# Editing a helical minibinder against a Thauera nucleotidyltransferase family protein

The target is a nucleotidyltransferase family protein from Thauera, or possibly one domain of it: MSTERRRAPRTSDVRRVARALQEHGVEYAVIGGIAMALHGFPRATKDIDLFLPVAAENNKRLLAALATIPESREVLRELRQEWLDQGFSTAADGEISIDLLFVAAGHTFEALRPHLQTVVFEGVPIRTLDIDGMLMTKQTSRDTDLPDRKRLRQLRDALRAAQAHRPPDSK

The starting design is a 64-residue minibinder: METEAQKIKRKFLLAVDDIIQILMEIGRILRDKGLRKEMEELFEIHLEFKEISEKILKLIKKLE

A model of the two together, with the target as the first chain:
Amino acid sequence: MSTERRRAPRTSDVRRVARALQEHGVEYAVIGGIAMALHGFPRATKDIDLFLPVAAENNKRLLAALATIPESREVLRELRQEWLDQGFSTAADGEISIDLLFVAAGHTFEALRPHLQTVVFEGVPIRTLDIDGMLMTKQTSRDTDLPDRKRLRQLRDALRAAQAHRPPDSK
Amino acid sequence: METEAQKIKRKFLLAVDDIIQILMEIGRILRDKGLRKEMEELFEIHLEFKEISEKILKLIKKLE
């Protein structure tokens, strides 16, 4: 598979991936640039970052789900479940790039599990992290982490201020 | 306010994450070139790195 043929993911790709994962009962969270967009801060991104637990049954369901996606199917034939079961972060690179991540800024999925949330994006429920969980993943040396952390802190502070003035039982 | 042990742990985990990202980039290139034997070698390197990282983290926990 040539890197010259990869394209950036569209919202329809994210929705298709999320739907396949849900249909196969996969535990996951979208992180990275797509997750920033889900929190209202869209920016250019090259891939769909999936954050995953290291669990053999989940990895089995994950591989089955990704096999239903034409954009990633060919590359999956070369991935071995043993790699995922040992926490080997790798990519399922077809027409679009899907990163399979078992660690984010040194955190495991279990450490970030309390921060899981579902965001409905254009009619499709997508699993991701809340703002605090996102902040935990944005502490690396990546060029986008510093500005992403600033945006996430500003959003968190604004939401906390709004919630402090909200009456009980209000939504 | 972090303790010294917490600062060391944070620095270490970020360094581990940087290395994991580099290993992923290497793997992407190896896969694009069809270098399957080298992908198996990269997986073995991952296992060794994971083991060393866990040992270092155990020492860091003793500083707490």
């Amino acid at each position: 598979m040539s890197t010259e043929r990869r394209r950036a993911p569209r919202t329809s790709d994210v929705r298709r991936v999320a739907r396949a994962l849900q249909e196969h009962g996969v535990e996951y969270a979208v992180i990275g640039g797509i997750a920033m967009a889900l929190h209202g801060f869209p920016r250019a991104t090259k891939d769909i970052d999936l954050f995953l637990p290291v669990a053999a049954e989940n990895n089995k369901r994950l591989l089955a789900a990704l096999a239903t996606i034409p954009e990633s199917r060919e590359v999956l034939r070369e991935l071995r479940q043993e790699w995922l079961d040992q926490g080997f972060s790798t990519a399922a690179d077809g027409e679009i790039s899907i990163d399979l991540l078992f660690v984010a800024a040194g955190h495991t999925f279990e450490a970030l599990r309390p921060h899981l949330q579902t965001v409905v994006f254009e009619g499709v429920p997508i699993r991701t992290l809340d703002i605090d969980g996102m902040l935990m993943t944005k502490q690396t040396s990546r060029d986008t982490d510093l500005p992403d952390r600033k945006r996430l802190r500003q959003l968190r502070d604004a939401l906390r201020a709004a919630q402090a003035h909200r009456p009980p039982d209000s939504k | 306010m972090e303790t010294e042990a917490q600062k060391i742990k944070r620095k270490f985990l970020l360094a581990v994450d940087d290395i994991i990202q580099i290993l992923m980039e290497i793997g992407r290139i190896l896969r694009d070139k069809g270098l399957r034997k080298e992908m198996e070698e990269l997986f073995e390197i991952h296992l060794e790195f994971k083991e060393i990282s866990e040992k270092i983290l155990k020492l860091i926990k003793k500083l707490e």

Two binder helices meet the target. Helix 1 runs across a strand surface that includes target T90, D99 and L101, and reaches the loops carrying target A105 and R142. Helix 2 lies against target E82, W83 and Q86, which belong to a helix, and the adjoining loop at G87 and F88.

All structures and binding effects described here come from computation, not from experiment. Each design is made from, and compared with, the best one so far, called the parent. Edits always name binder residues.

## 1. L42F

L42, on helix 2, rests against target F88, and this edit replaces it with an aromatic ring. Predicted binding is much weaker, and the parent stays. The variant cannot be placed on the target with confidence, so its contacts are unknown. Phenylalanine may be too bulky for the space beside F88.

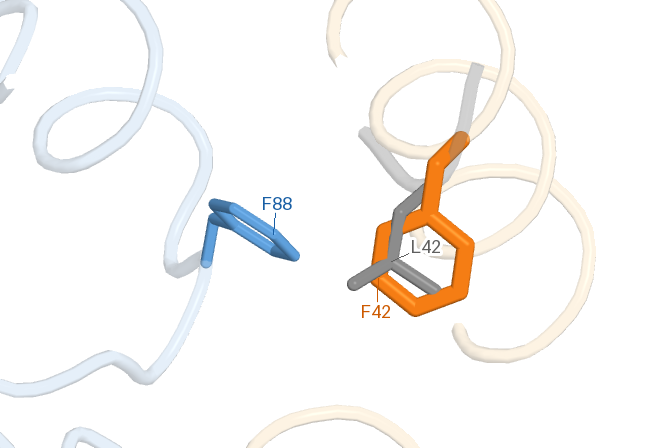
Binder edit L42F beside target F88, with the old side chain in gray, the new one in orange and target residues in blue. Here and below, any dashes link polar atoms that lie close in one sampled model; the description keeps to bonds found in a majority of the models.

## 2. L13Q/L42V

L13, on helix 1, lies against target G106 and becomes polar, while L42, beside target F88, is shortened. The pair is expected to hurt greatly and is dropped. Q13 only grazes G106, though V42 still meets F88. Both edits reduce nonpolar surface, a plausible cost, but their effects cannot be separated.

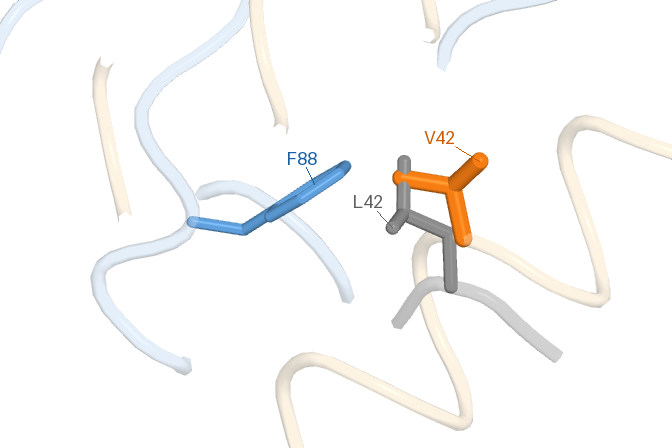
The L42V edit beside target F88.

## 3. H46Y

H46, on helix 2, hydrogen-bonds to the backbone of target Q86 and touches F88. With tyrosine here, predicted binding is stronger, and this design becomes the parent. Y46 keeps those contacts, adds a hydrogen bond to the backbone of target G87, and lies along Q86 and G87. Glycine leaves its backbone exposed, so a longer ring tipped with a hydroxyl probably suits this loop, covering it while bonding to it.

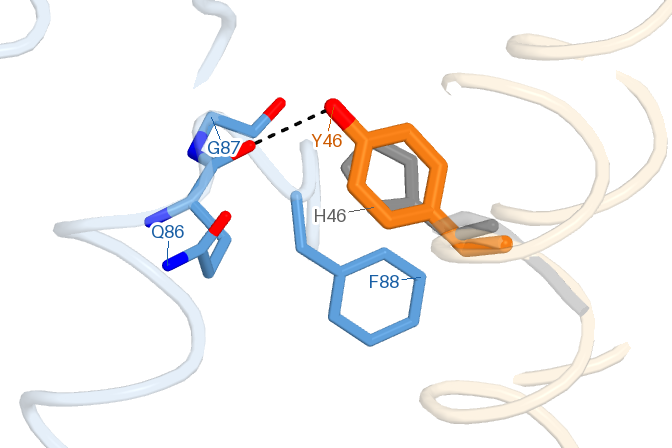
The H46Y edit with target Q86, G87 and F88.

## 4. Y46H/E51K

Y46, which spans target Q86 to F88, returns to histidine, and E51, with no lasting target contact, reverses its charge. The result is expected to be a weaker binder, so Y46 stays. H46 loses the bond to G87 and the close fit along Q86 and G87, while K51 finds no partner. Elsewhere, binder R31 reaches target E78 and binder L14 leaves target A105. Design 3 points to the reversion as the likely cause, although E51K may contribute.

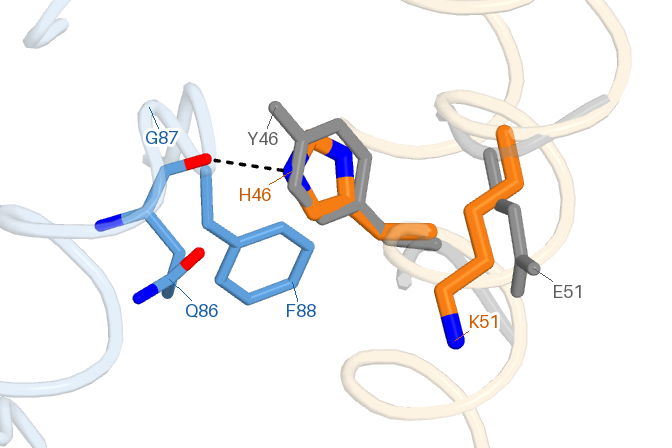
The Y46H/E51K edits, with target Q86, G87 and F88.

## 5. D17N/M39L

D17, on helix 1, forms a salt bridge with target R142 and hydrogen-bonds to the backbone of A105 and G106. M39, on helix 2, nestles against target W83 and F88. Predicted binding becomes far weaker, and neither edit is kept. The binder adopts a different pose, with N17 bonding to target G87 and S89 and touching V103, and L39 out of steady contact. Losing either the charge or methionine's flexible reach could have unseated it.

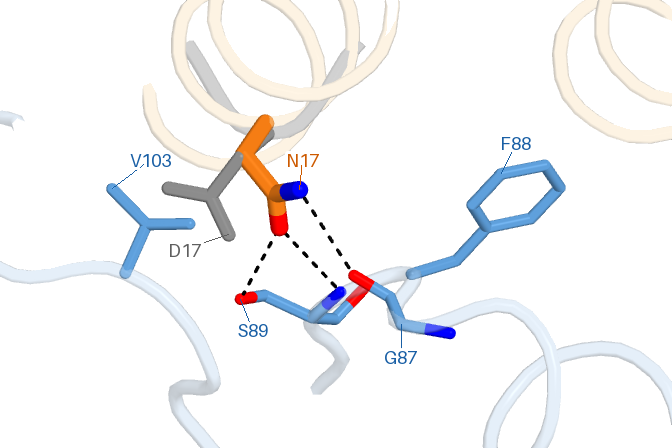
The D17N edit with target G87, F88, S89 and V103, the old binder laid onto the new pose.

## 6. D18E/F43L

D18, on helix 1, only brushes target S141 in the parent, whereas F43, on helix 2, sits among target E82, W83, Q86 and F88. These edits are expected to hurt severely, and the parent stands. E18 remains marginal, and L43 retains only W83. Binder I20 and L42 also lose their contacts, and Y46 its bond to Q86. Leucine probably underfills the ring's space, though this pair does not isolate that effect.

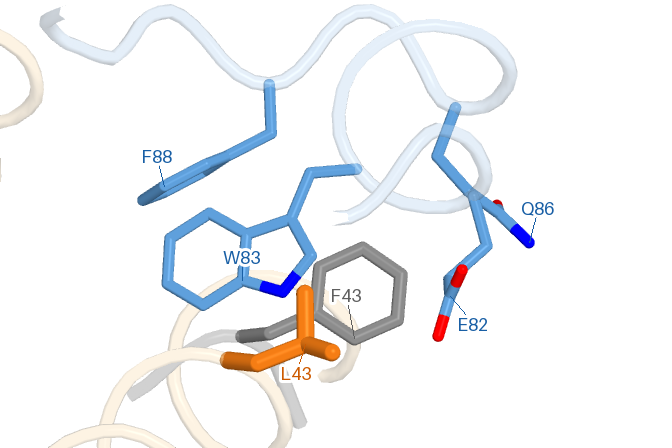
The F43L edit with target E82, W83, Q86 and F88.

## 7. L42K

The leucine next to target F88 now becomes a charged residue. Predicted binding is much weaker, so L42 remains. K42 still touches F88, while binder R31 trades its hydrogen bond to target T90 for a salt bridge with E78. A charge may be costly to shield from water in this nonpolar patch. Together with design 1, this suggests that both size and polarity matter here.

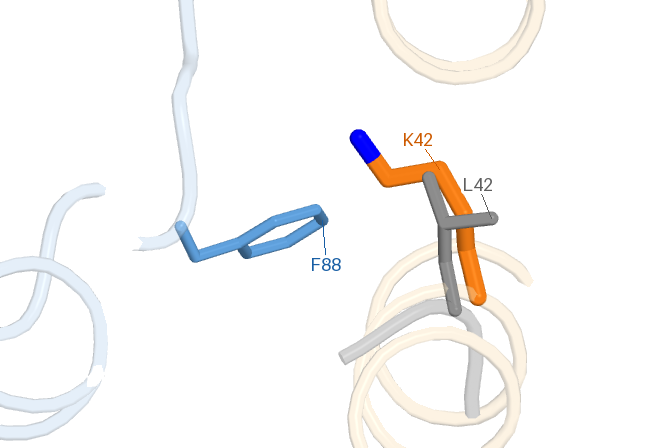
The L42K edit beside target F88.

## 8. K50L

K50, on helix 2, hydrogen-bonds to both the backbone and the side chain of target Q86 in the parent. The leucine variant is expected to be a far weaker binder and is set aside. L50 cannot make those bonds and hardly reaches Q86 or G87. Binder Y46 shifts from Q86 toward target S89, and F43 loses target E82, although D18 gains a salt bridge with target R142. Lysine's amino group probably helps hold helix 2 in register.

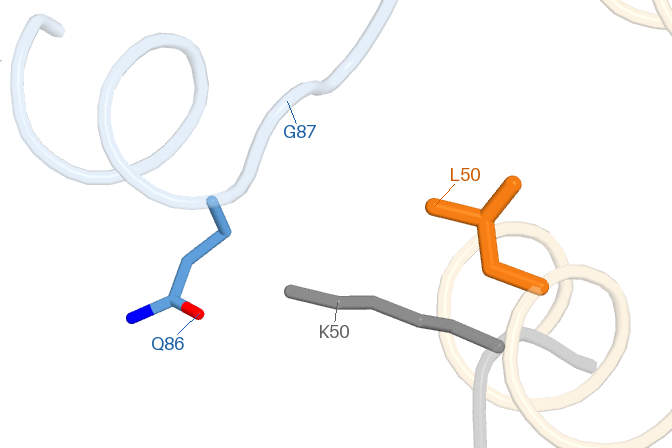
The K50L edit with target Q86 and G87.

## 9. D17R

This edit reverses the charge of D17, the partner of target R142 and of the A105–G106 backbone. It is expected to hurt greatly and is discarded. R17 still touches A105 and finds a salt bridge with target D145, but it loses the backbone bonds and brings positive charge close to R142. The new ion pair apparently cannot replace what a short acidic side chain provides.

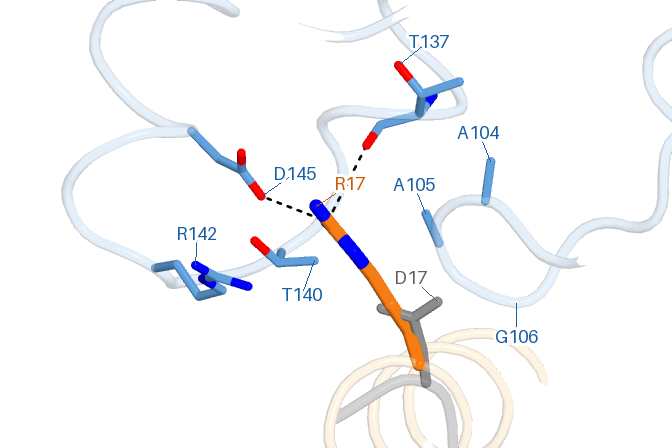
The D17R edit among target residues including A105, G106, R142 and D145.

## 10. Q21W

Q21, on helix 1, leans against target R142 and is replaced by a large aromatic residue. Predicted binding is about the same, and the parent is retained. W21 keeps R142 and also reaches target L101. The position evidently has room, but added contact need not bring added benefit.

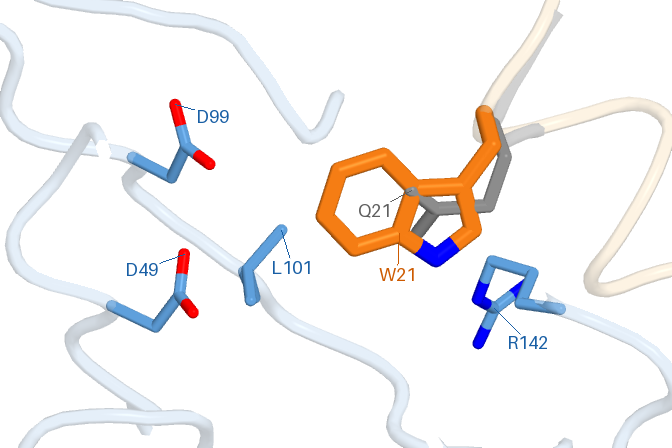
The Q21W edit with target D49, D99, L101 and R142.

## 11. F43R

F43, surrounded by target E82, W83, Q86 and F88, becomes arginine. Predicted binding is far weaker, so phenylalanine stays. R43 touches W83 and F88 and hydrogen-bonds to Q86, but no longer meets E82. Binder M39 loses target W83, L42 loses F88, and I20 loses V103; new contacts from D17 and Y46 do not appear to compensate. As in design 6, removing the ring accompanies wider loosening, suggesting that its shape organizes the nonpolar cluster.

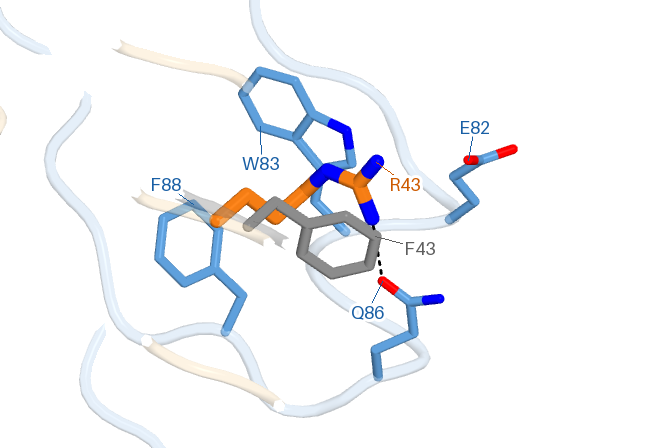
The F43R edit with target E82, W83, Q86 and F88.

## 12. L13H/R31Y

Both positions lie on helix 1. L13 only skims target G106 in this parent, while R31 hydrogen-bonds to target T90 and the backbone of A91. The design is expected to be a much weaker binder and is not carried forward. No reliable placement emerges. Tyrosine may be unable to reproduce arginine's bonds to the strand, but L13H could also be responsible.

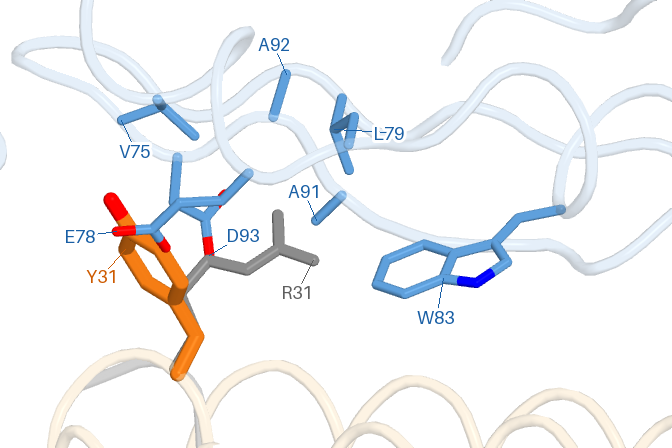
The R31Y edit, laid onto the parent's pose, among target residues including E78, W83, A91 and D93.

## 13. K9E/Q21H

K9, on helix 1, has no lasting target contact, and Q21 rests against target R142. Together the edits are expected to help, and this design becomes the parent. E9 stays clear of the target, H21 still meets R142, and binder D18 gains a salt bridge with R142. Histidine may help position that arginine, or the more negative helix may attract it. Neither edit can be credited alone, and the same bridge appears in design 8, so it is no guarantee of improvement.

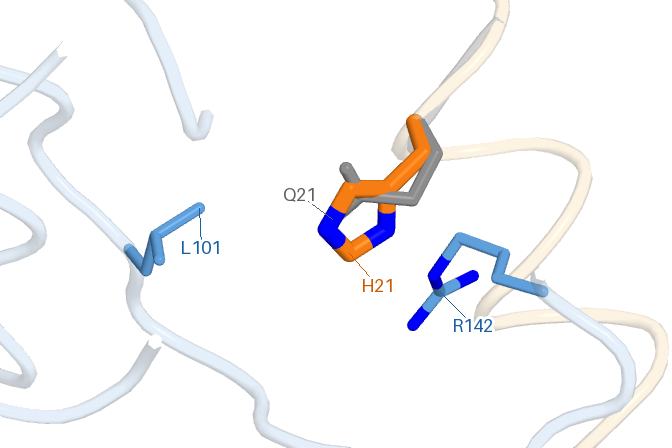
The Q21H edit with target L101 and R142.

## 14. I29E

I29, on helix 1, makes no steady contact with the target. Predicted binding is essentially unchanged with glutamate, and the parent stays. E29 is likewise uninvolved, though binder R28 now lies against target R6. This position seems to tolerate a charge.

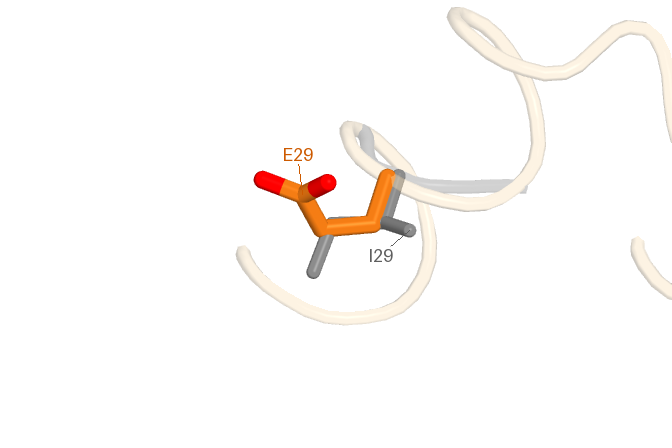
The I29E edit, with no target residue close enough to be drawn.

## 15. I29E/S53A

I29E is now paired with an edit to S53 on helix 2; neither original residue engages the target. The pair is expected to make little difference and is not kept. Both replacements remain out of contact. Given design 14, the serine's hydroxyl appears dispensable.

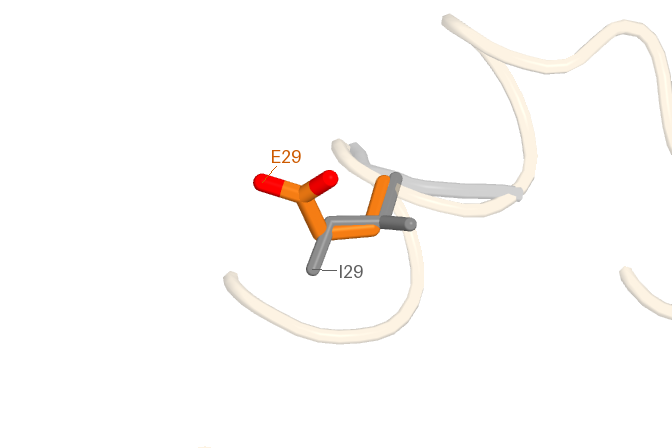
The I29E edit of this pair, with no target residue near enough to show.

## 16. L23M

L23, on helix 1, has no persistent target contact. With methionine, predicted binding stays about level, so the parent is retained. M23 also stays off the target, consistent with a mild nonpolar swap outside the interface.

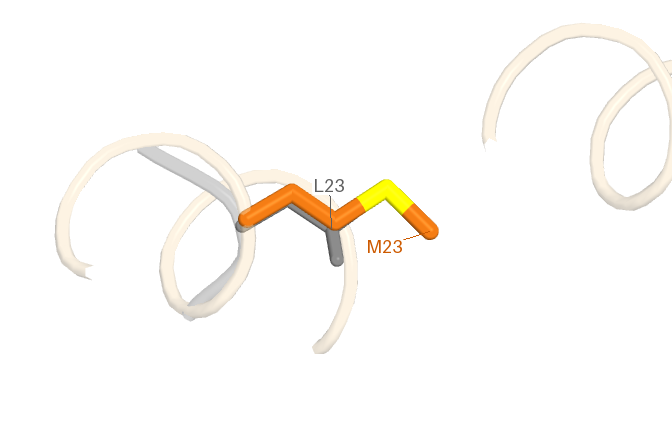
The L23M edit, with no target residue within drawing range.

## The resulting binder

The best design overall is design 13, which carries K9E/Q21H/H46Y: METEAQKIERKFLLAVDDIIHILMEIGRILRDKGLRKEMEELFEIYLEFKEISEKILKLIKKLE

Its predicted binding is much stronger than that of the start, and its interface is modelled with confidence.

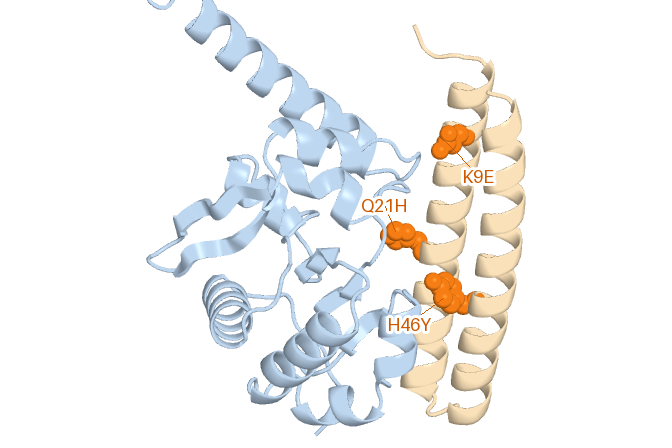
The whole final complex, with the target pale blue, the binder pale orange and side chains that differ from the start as orange spheres.

## What this target wants

Around target W83 and F88, the predictions favor a closely fitted nonpolar cluster on helix 2: phenylalanine at 43 and leucine at 42, accompanied by M39. They disfavor positive charge at 42 or 43 and an aromatic ring at 42. Along target Q86 and G87, they favor hydrogen-bonding side chains with reach: tyrosine over histidine at 46, and lysine over leucine at 50.

On helix 1, the predictions favor aspartate at 17, bonding to the target's A105–G106 backbone and pairing with R142, and they argue against arginine there. D18 and H21 also meet R142, although H21 is supported only in combination with E9. The modelled interface further uses nonpolar L14, I20 and M24, salt bridges from R28 to target D93 and D99, and a bond from R31 to the backbone of target A91; none of these is tested alone.

Positions 23, 29 and 53 appear tolerant of the edits tried, but offer no predicted gain. Overall, the predictions favor preserving the fitted cluster and the bonds to exposed target backbone over adding bulk or trading them for a new salt bridge.